# A minibinder on the helical face of a hydrolase

The binder covers a mostly helical surface of a haloacid dehalogenase-like hydrolase from Bacillota, where aromatic and methionine side chains lie within a lysine-rich rim.

Target: MNVYDFDKTIYDGDSSVDFYKYCLKNQLGLMKHWPKQTKAMFDYKRGKITKTEMKTIFYEYMADIDNLNKVITDFWNENRKKLKPWYLEQRRDDDVIVSASPEFFLKPICDELNIHLIGSVVDPRNGKNLRPNCYGAEKVKRFEEKFDLKDMEEFYSDSYSDDPLAQYATKSFLVKGNELLDW

Starting binder, 73 residues: MSEEDEELFRALRAQALRFVRRTSGRPSTSEERRLRRRVLAAVARGDDAEMNRLFTQYLRVYSRDQRRARRRQ

Predicted starting complex, target first:
Amino acid sequence: MNVYDFDKTIYDGDSSVDFYKYCLKNQLGLMKHWPKQTKAMFDYKRGKITKTEMKTIFYEYMADIDNLNKVITDFWNENRKKLKPWYLEQRRDDDVIVSASPEFFLKPICDELNIHLIGSVVDPRNGKNLRPNCYGAEKVKRFEEKFDLKDMEEFYSDSYSDDPLAQYATKSFLVKGNELLDW
Amino acid sequence: MSEEDEELFRALRAQALRFVRRTSGRPSTSEERRLRRRVLAAVARGDDAEMNRLFTQYLRVYSRDQRRARRRQ
């Protein structure tokens, strides 16, 4: 099967950042989370907290979104157009997405595409990461729980941070916008 | 800091600036106006820590002033 990162790979941009902007546009009061969110970024930058802890704090704003599942559905209705044409042309039902974004957030768009999803396990009620952030070497662990690494054909990502997973593919591609480059 | 982390930080900064712009077209106290000017100056300098500190103060002052305005109506 072929394996893809989501953001900046098959989706034009960062969908979790797009969602954050979307939510703030529609509910300005969510800005009350901003001071804690930025402090968490500085604490992470200084090594005081882990990336997983910082992401947990960032996702806390979603707890204040009324009817979060509907808001996510509306977001994807507006943003599915940002799925890249080159992916839509080659997609297969056995494709696997491996992403650092929350599974609950990506699930609607991956279900619409009829493809498999491995993402960060986040409780939507409080933003808590229930497992380590699905990033770098953690992606290999998460993939092995459901699939065999030997079954990986092509791998696609915009970032060499995915090298731990990419090394198991028969062929890996670096994605730059709509260009596919050798890894 | 990874490229992903930098993008998230830029998004946080952009939303603070958007809030400043959206709240600047309303009647405001001189304390709000002073804090807005200082936030914008910190952004212009690229001083993220000072921008964070000043914008946090702005949110508190803005919220207080909105509550006071509602009580007088």

Nobody has made or assayed these binders; their structures and binding effects are computed. Each round modifies the working design, the best so far, and is compared with it. Substitutions always belong to the binder.

## Around the central aromatic patch

Round 1. Binder Asp5 contacts target Tyr44 and Lys51, Gln15 meets target Tyr20 and Leu24, and Phe55 rests on target Met31 and Trp34. Would p.Asp5Asn + p.Gln15Met + p.Phe55Trp be an upgrade?

Prediction: No, a large downgrade. The binder has no reliable placement, so contacts cannot explain the result or single out a substitution.

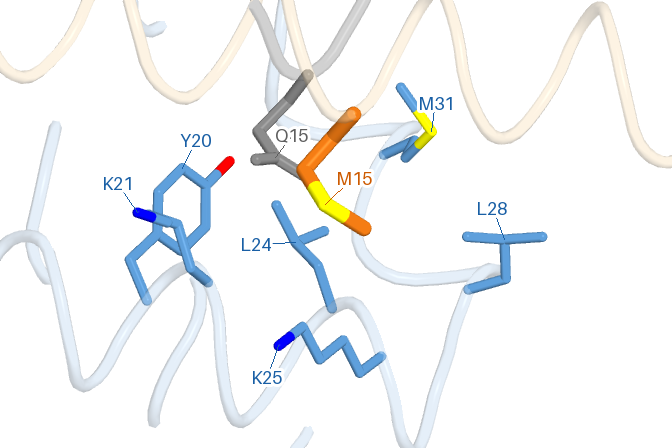
The p.Gln15Met site near target Tyr20, Leu24 and Met31, with the old side chain gray, the new orange and target residues blue. The close-ups each come from a single predicted structure, whose polar contacts are dashed; the text goes by what most predictions agree on, which may be fewer bonds.

Round 2. Binder Leu12 touches target Tyr20, Trp34 and Gln37, with a backbone hydrogen bond to Trp34. True or false: p.Leu12Phe binds about equally well?

Prediction: False; it binds worse. The ring additionally reaches target Met41 and Phe58, but the hydrogen bond disappears, perhaps because the extra bulk shifts the helix in this setting.

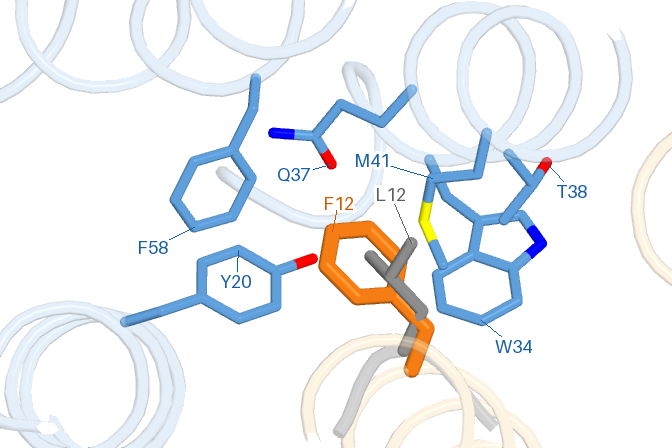
The p.Leu12Phe site among target Tyr20, Trp34, Met41 and Phe58.

Round 3. Binder Arg18 has no steady partner, while Asp48 rests on target Phe42 and Ala49 grazes it. Does binding go down with p.Arg18Phe + p.Asp48Asn + p.Ala49Glu?

Prediction: Yes, it goes down. Phe18 meets target Leu24, Lys25 and Leu28, Asn48 nearly leaves target Phe42, and Glu49 touches that ring and pairs with target Arg46. Binder Leu12 loses target Tyr20, so new peripheral contacts may cost central packing.

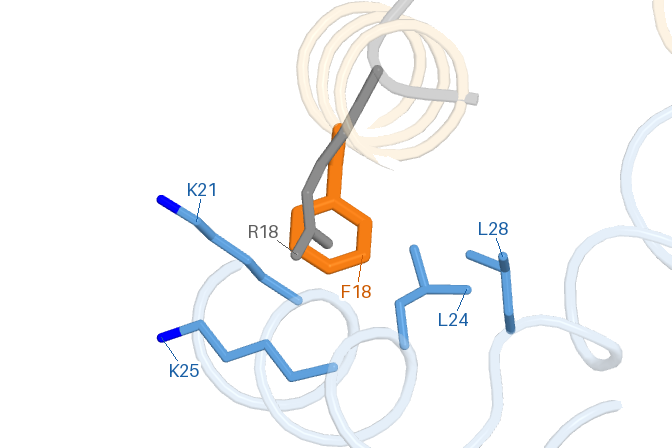
The p.Arg18Phe site beside target Leu24, Lys25 and Leu28.

## The flanks of the first helix

Round 4. Binder Ala14 makes no lasting target contact. Does p.Ala14Glu make the binder less sticky?

Prediction: No, stickier. Glu14 forms a salt bridge with target Lys21, and this charge pairing probably explains the gain, although binder Asp48 leaves target Phe42. The substitution joins the working design.

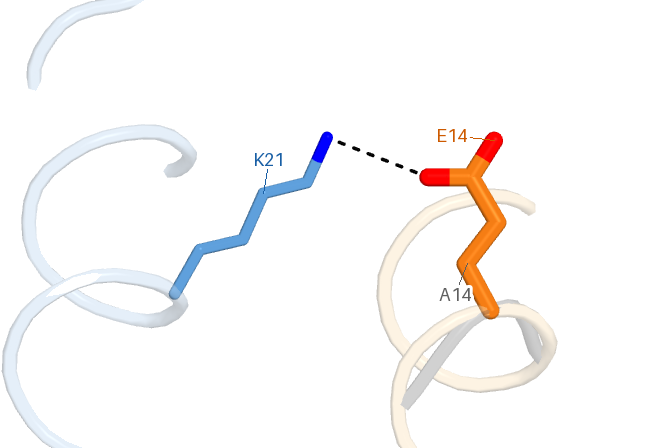
The p.Ala14Glu site with target Lys21.

Round 5. Binder Phe9 lies against target Met41 and Phe42. Does p.Phe9Trp improve affinity?

Prediction: No, affinity is about equal. The larger ring keeps both partners and adds target Thr38, suggesting that either aromatic covers this patch adequately. Phe9 stays.

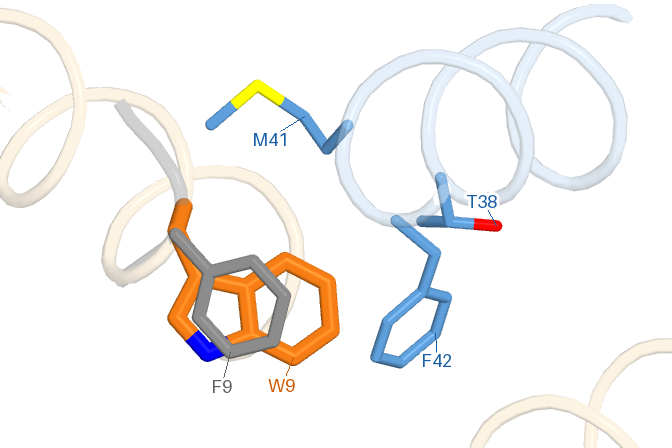
The p.Phe9Trp site against target Thr38, Met41 and Phe42.

Round 6. Binder Arg18 still lacks a steady partner. Would p.Arg18Phe alone be an upgrade?

Prediction: No, a large downgrade. Phe18 touches target Leu24 and Lys25, but binder Leu8 loses target Phe58, and Leu12 loses target Tyr20 and its hydrogen bond to Trp34. As in round 3, a ring here may pull the helix from its central seat.

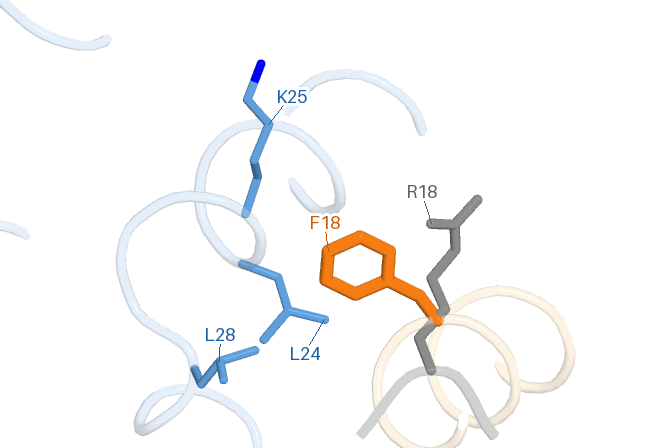
The p.Arg18Phe site near target Leu24, Lys25 and Leu28.

## Where both binder helices meet the target

Round 7. Binder Phe19 covers target Leu28 and Met31, and Asn52 touches target Trp34, Thr38 and Phe42. True or false: p.Phe19Tyr + p.Asn52His binds about equally well?

Prediction: False; it binds better. Tyr19 keeps the same partners, while His52 adds packing against target Pro35 and a hydrogen bond to its backbone. A polar ring plausibly suits this partly polar site, though neither substitution is tried alone. Both carry forward.

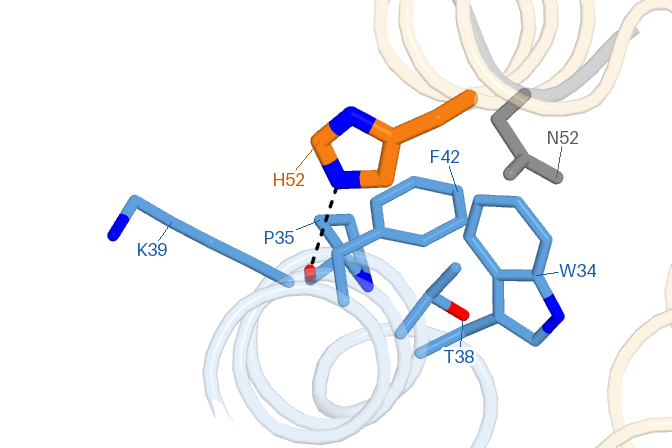
The p.Asn52His site among target Trp34, Pro35, Thr38 and Phe42.

Round 8. Binder Gln15 now touches target Leu24 and Met31. Does binding drop with p.Gln15Val?

Prediction: No, it stays level. Val15 adds target Tyr20 and Lys21, but valine's poor helix propensity may offset that packing. Gln15 remains.

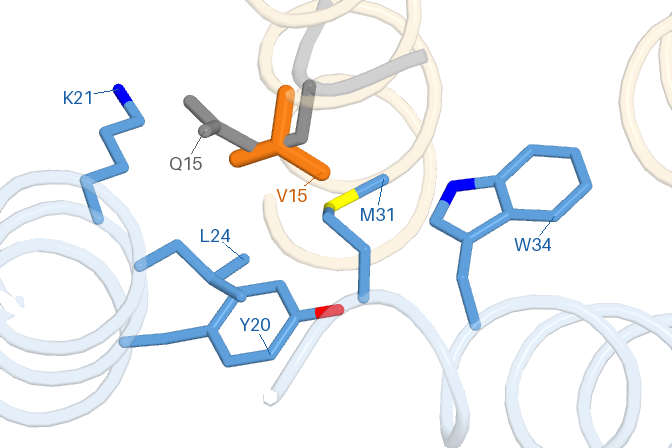
The p.Gln15Val site near target Tyr20, Lys21, Leu24 and Met31.

Round 9. Binder Leu8 touches target Val17, Met41 and Phe58; Leu12 sits among target Tyr20, Trp34, Gln37 and Met41; Gln15 meets target Leu24 and Met31. Is the binder less sticky with p.Leu8Met + p.Leu12Phe + p.Gln15Leu?

Prediction: Yes, much less sticky. On the target, Met8 trades Val17 for Met54, Phe12 adds Thr38 and Phe58 but loses the Trp34 hydrogen bond, and Leu15 trades Met31 for Tyr20 and Lys21. Reshaping these neighbours together may spoil their fit.

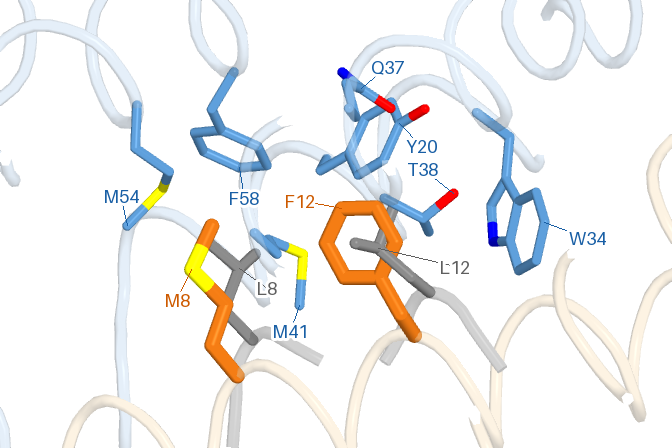
The p.Leu12Phe and p.Leu8Met sites near target Trp34, Met41, Met54 and Phe58.

Round 10. Binder Ser2 brushes target Lys51 and Tyr135, Ala11 grazes target Val17 and Lys21, and His52 bonds to target Pro35. Does p.Ser2Glu + p.Ala11Tyr + p.His52Thr improve affinity?

Prediction: No, affinity is far poorer. Glu2 pairs with target Lys51, and Tyr11 presses on target Tyr20 and Lys21, possibly displacing binder Glu14, whose salt bridge vanishes. Thr52 loses target Pro35, and binder Glu7 parts from target Lys8. Any of these changes could contribute.

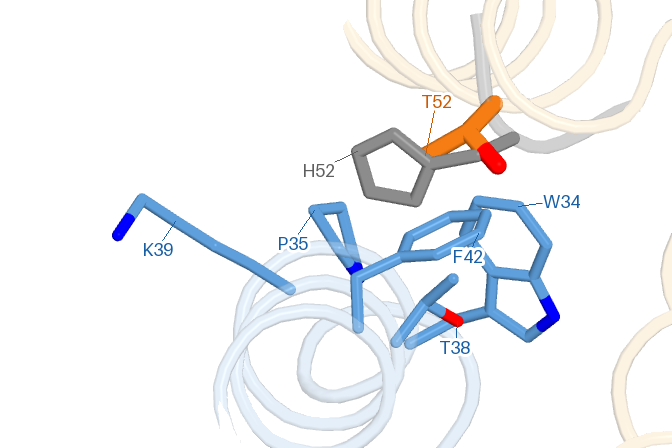
The p.His52Thr site near target Trp34, Pro35, Thr38 and Phe42.

## The core and its surroundings

Round 11. Binder Arg13 has no regular contact with the target. Would p.Arg13Ile be an upgrade?

Prediction: No, a large downgrade, with no dependable bound arrangement. Interface contacts offer no explanation; arginine may support the binder's own fold or charge balance.

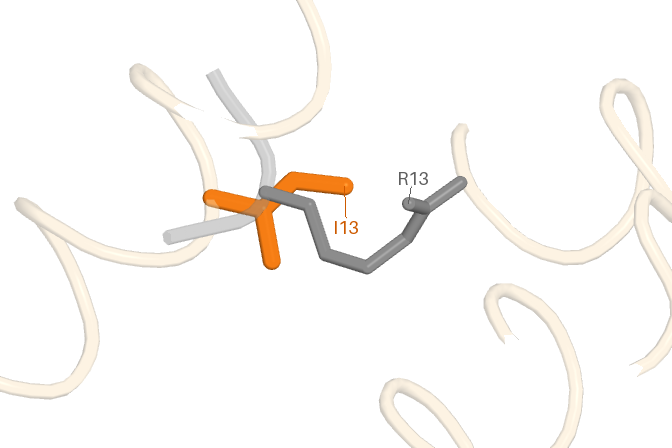
The p.Arg13Ile site, with no target residue close enough to draw.

Round 12. Binder Leu12 still meets target Tyr20, Gln37 and Met41 and bonds to Trp34. True or false: p.Leu12Phe now binds about as well as the working design?

Prediction: True, about equally. Phe12 adds target Thr38 and Phe58 and, unlike in round 2, keeps the backbone hydrogen bond. The changed surroundings may accommodate the ring better. Leu12 stays.

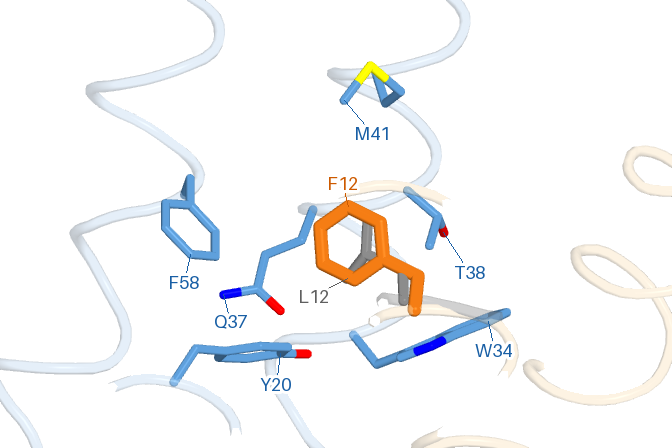
The p.Leu12Phe site among target Trp34, Thr38, Met41 and Phe58.

Round 13. Binder Asp5 engages target Tyr44 and Lys51, Asp48 touches target Phe42, and His52 spans target Trp34, Pro35, Thr38 and Phe42. Does binding fall with p.Asp5Tyr + p.Asp48Trp + p.His52Leu?

Prediction: Yes, steeply. No trustworthy placement emerges, leaving the cause open, though bulky or oily side chains may be unsuitable at these polar positions.

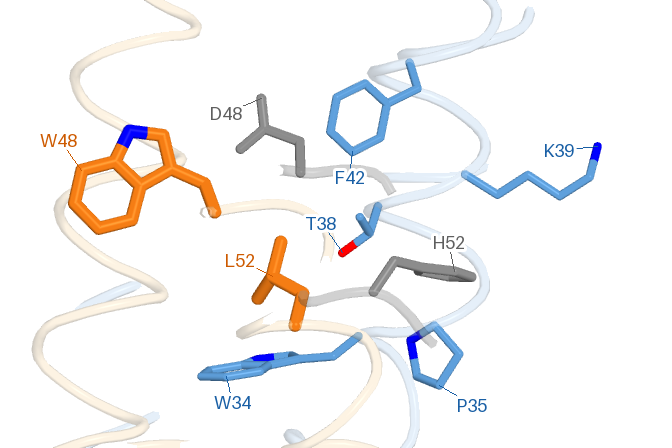
The p.His52Leu and p.Asp48Trp sites near target Pro35, Thr38 and Phe42.

Round 14. Binder Phe9 covers target Met41 and Phe42, Leu12 sits between target Tyr20 and Trp34, and Phe55 touches target Met31 and Trp34. Does p.Phe9Trp + p.Leu12Phe + p.Phe55Met make the binder less sticky?

Prediction: No, stickier. Both new rings reach target Thr38, Phe12 adds target Phe58 and retains the Trp34 hydrogen bond, and Met55 touches only target Trp34. Binder His52 switches its hydrogen bond to target Thr38. Each ring was neutral alone in rounds 5 and 12, so flexible methionine may make room for them, but its role is not isolated. All three carry forward.

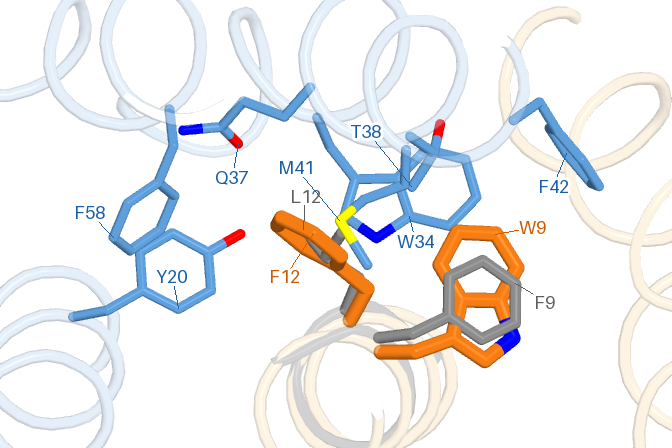
The p.Leu12Phe and p.Phe9Trp sites against target Trp34, Thr38, Met41 and Phe42.

Round 15. Binder Asp5 hydrogen-bonds to target Tyr44 and pairs with Lys51. Does p.Asp5Gly improve affinity?

Prediction: No, affinity is about equal. Gly5 loses both interactions and merely brushes target Met41, suggesting that these edge contacts contribute little here. Asp5 is retained.

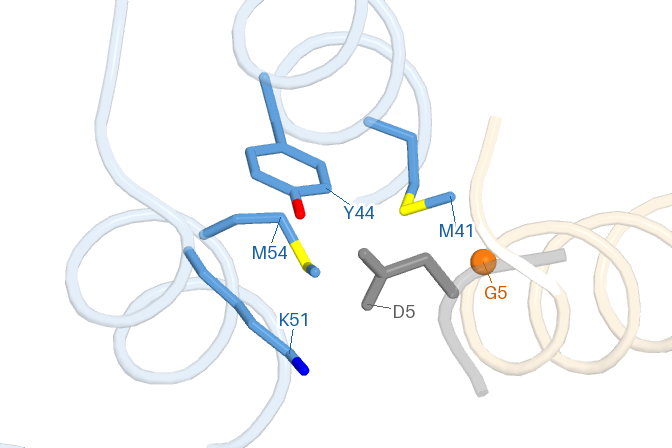
The p.Asp5Gly site near target Met41, Tyr44 and Lys51.

Round 16. Binder Phe12 fills the central patch, Gln15 touches target Tyr20, Lys21 and Leu24, and Met51 rests on target Trp34. Would p.Phe12Leu + p.Gln15Pro + p.Met51Leu be an upgrade?

Prediction: No, a downgrade. Leu12 keeps the hydrogen bond but packs against only target Tyr20 and Met41, Pro15 retains only target Leu24, and Leu51 stays on target Trp34. Thinner packing and a helix-distorting proline are both plausible causes.

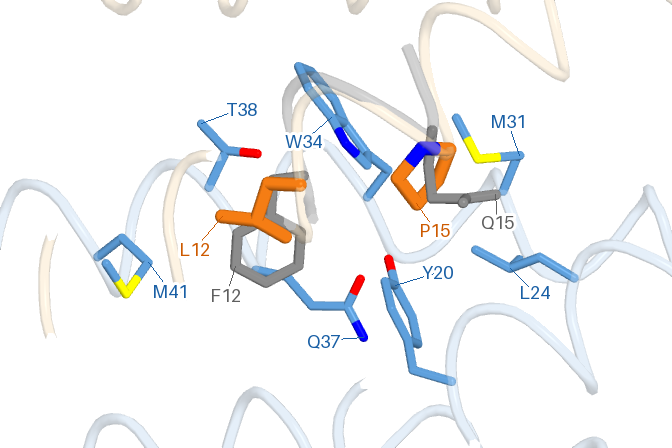
The p.Phe12Leu and p.Gln15Pro sites near target Tyr20, Leu24, Trp34 and Met41.

## The whole interface

The best design comes from round 14 and carries p.Phe9Trp + p.Leu12Phe + p.Ala14Glu + p.Phe19Tyr + p.Asn52His + p.Phe55Met. Its interface is modelled with confidence, and it is predicted to bind far better than the starting binder.

Final binder: MSEEDEELWRAFREQALRYVRRTSGRPSTSEERRLRRRVLAAVARGDDAEMHRLMTQYLRVYSRDQRRARRRQ

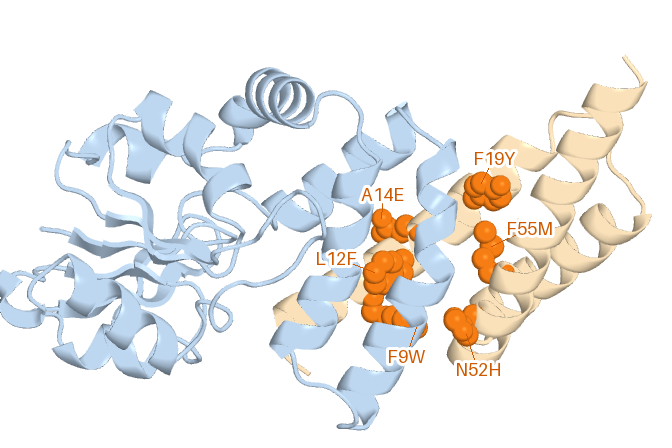
The final complex, target pale blue and binder pale orange, with side chains that differ from the start as orange spheres.

The predictions favor a hydrophobic core built from binder Leu8, Trp9 and Phe12 against target Tyr20, Trp34, Met41, Phe42 and Phe58, with the backbone hydrogen bond to Trp34 intact. The larger rings pay off only as a set with binder Met55. Around that core, they favor an acid at binder position 14 for target Lys21, and an aromatic at 19 over target Leu28 and Met31 together with a polar ring at 52 beside target Pro35 and Thr38.

Binder position 5 tolerates glycine, and 15 tolerates valine. The predictions argue against isoleucine at 13, phenylalanine at 18 and, less certainly, tyrosine at 11 or proline at 15. Above all, avoid gaining contacts at the rim by unseating the core.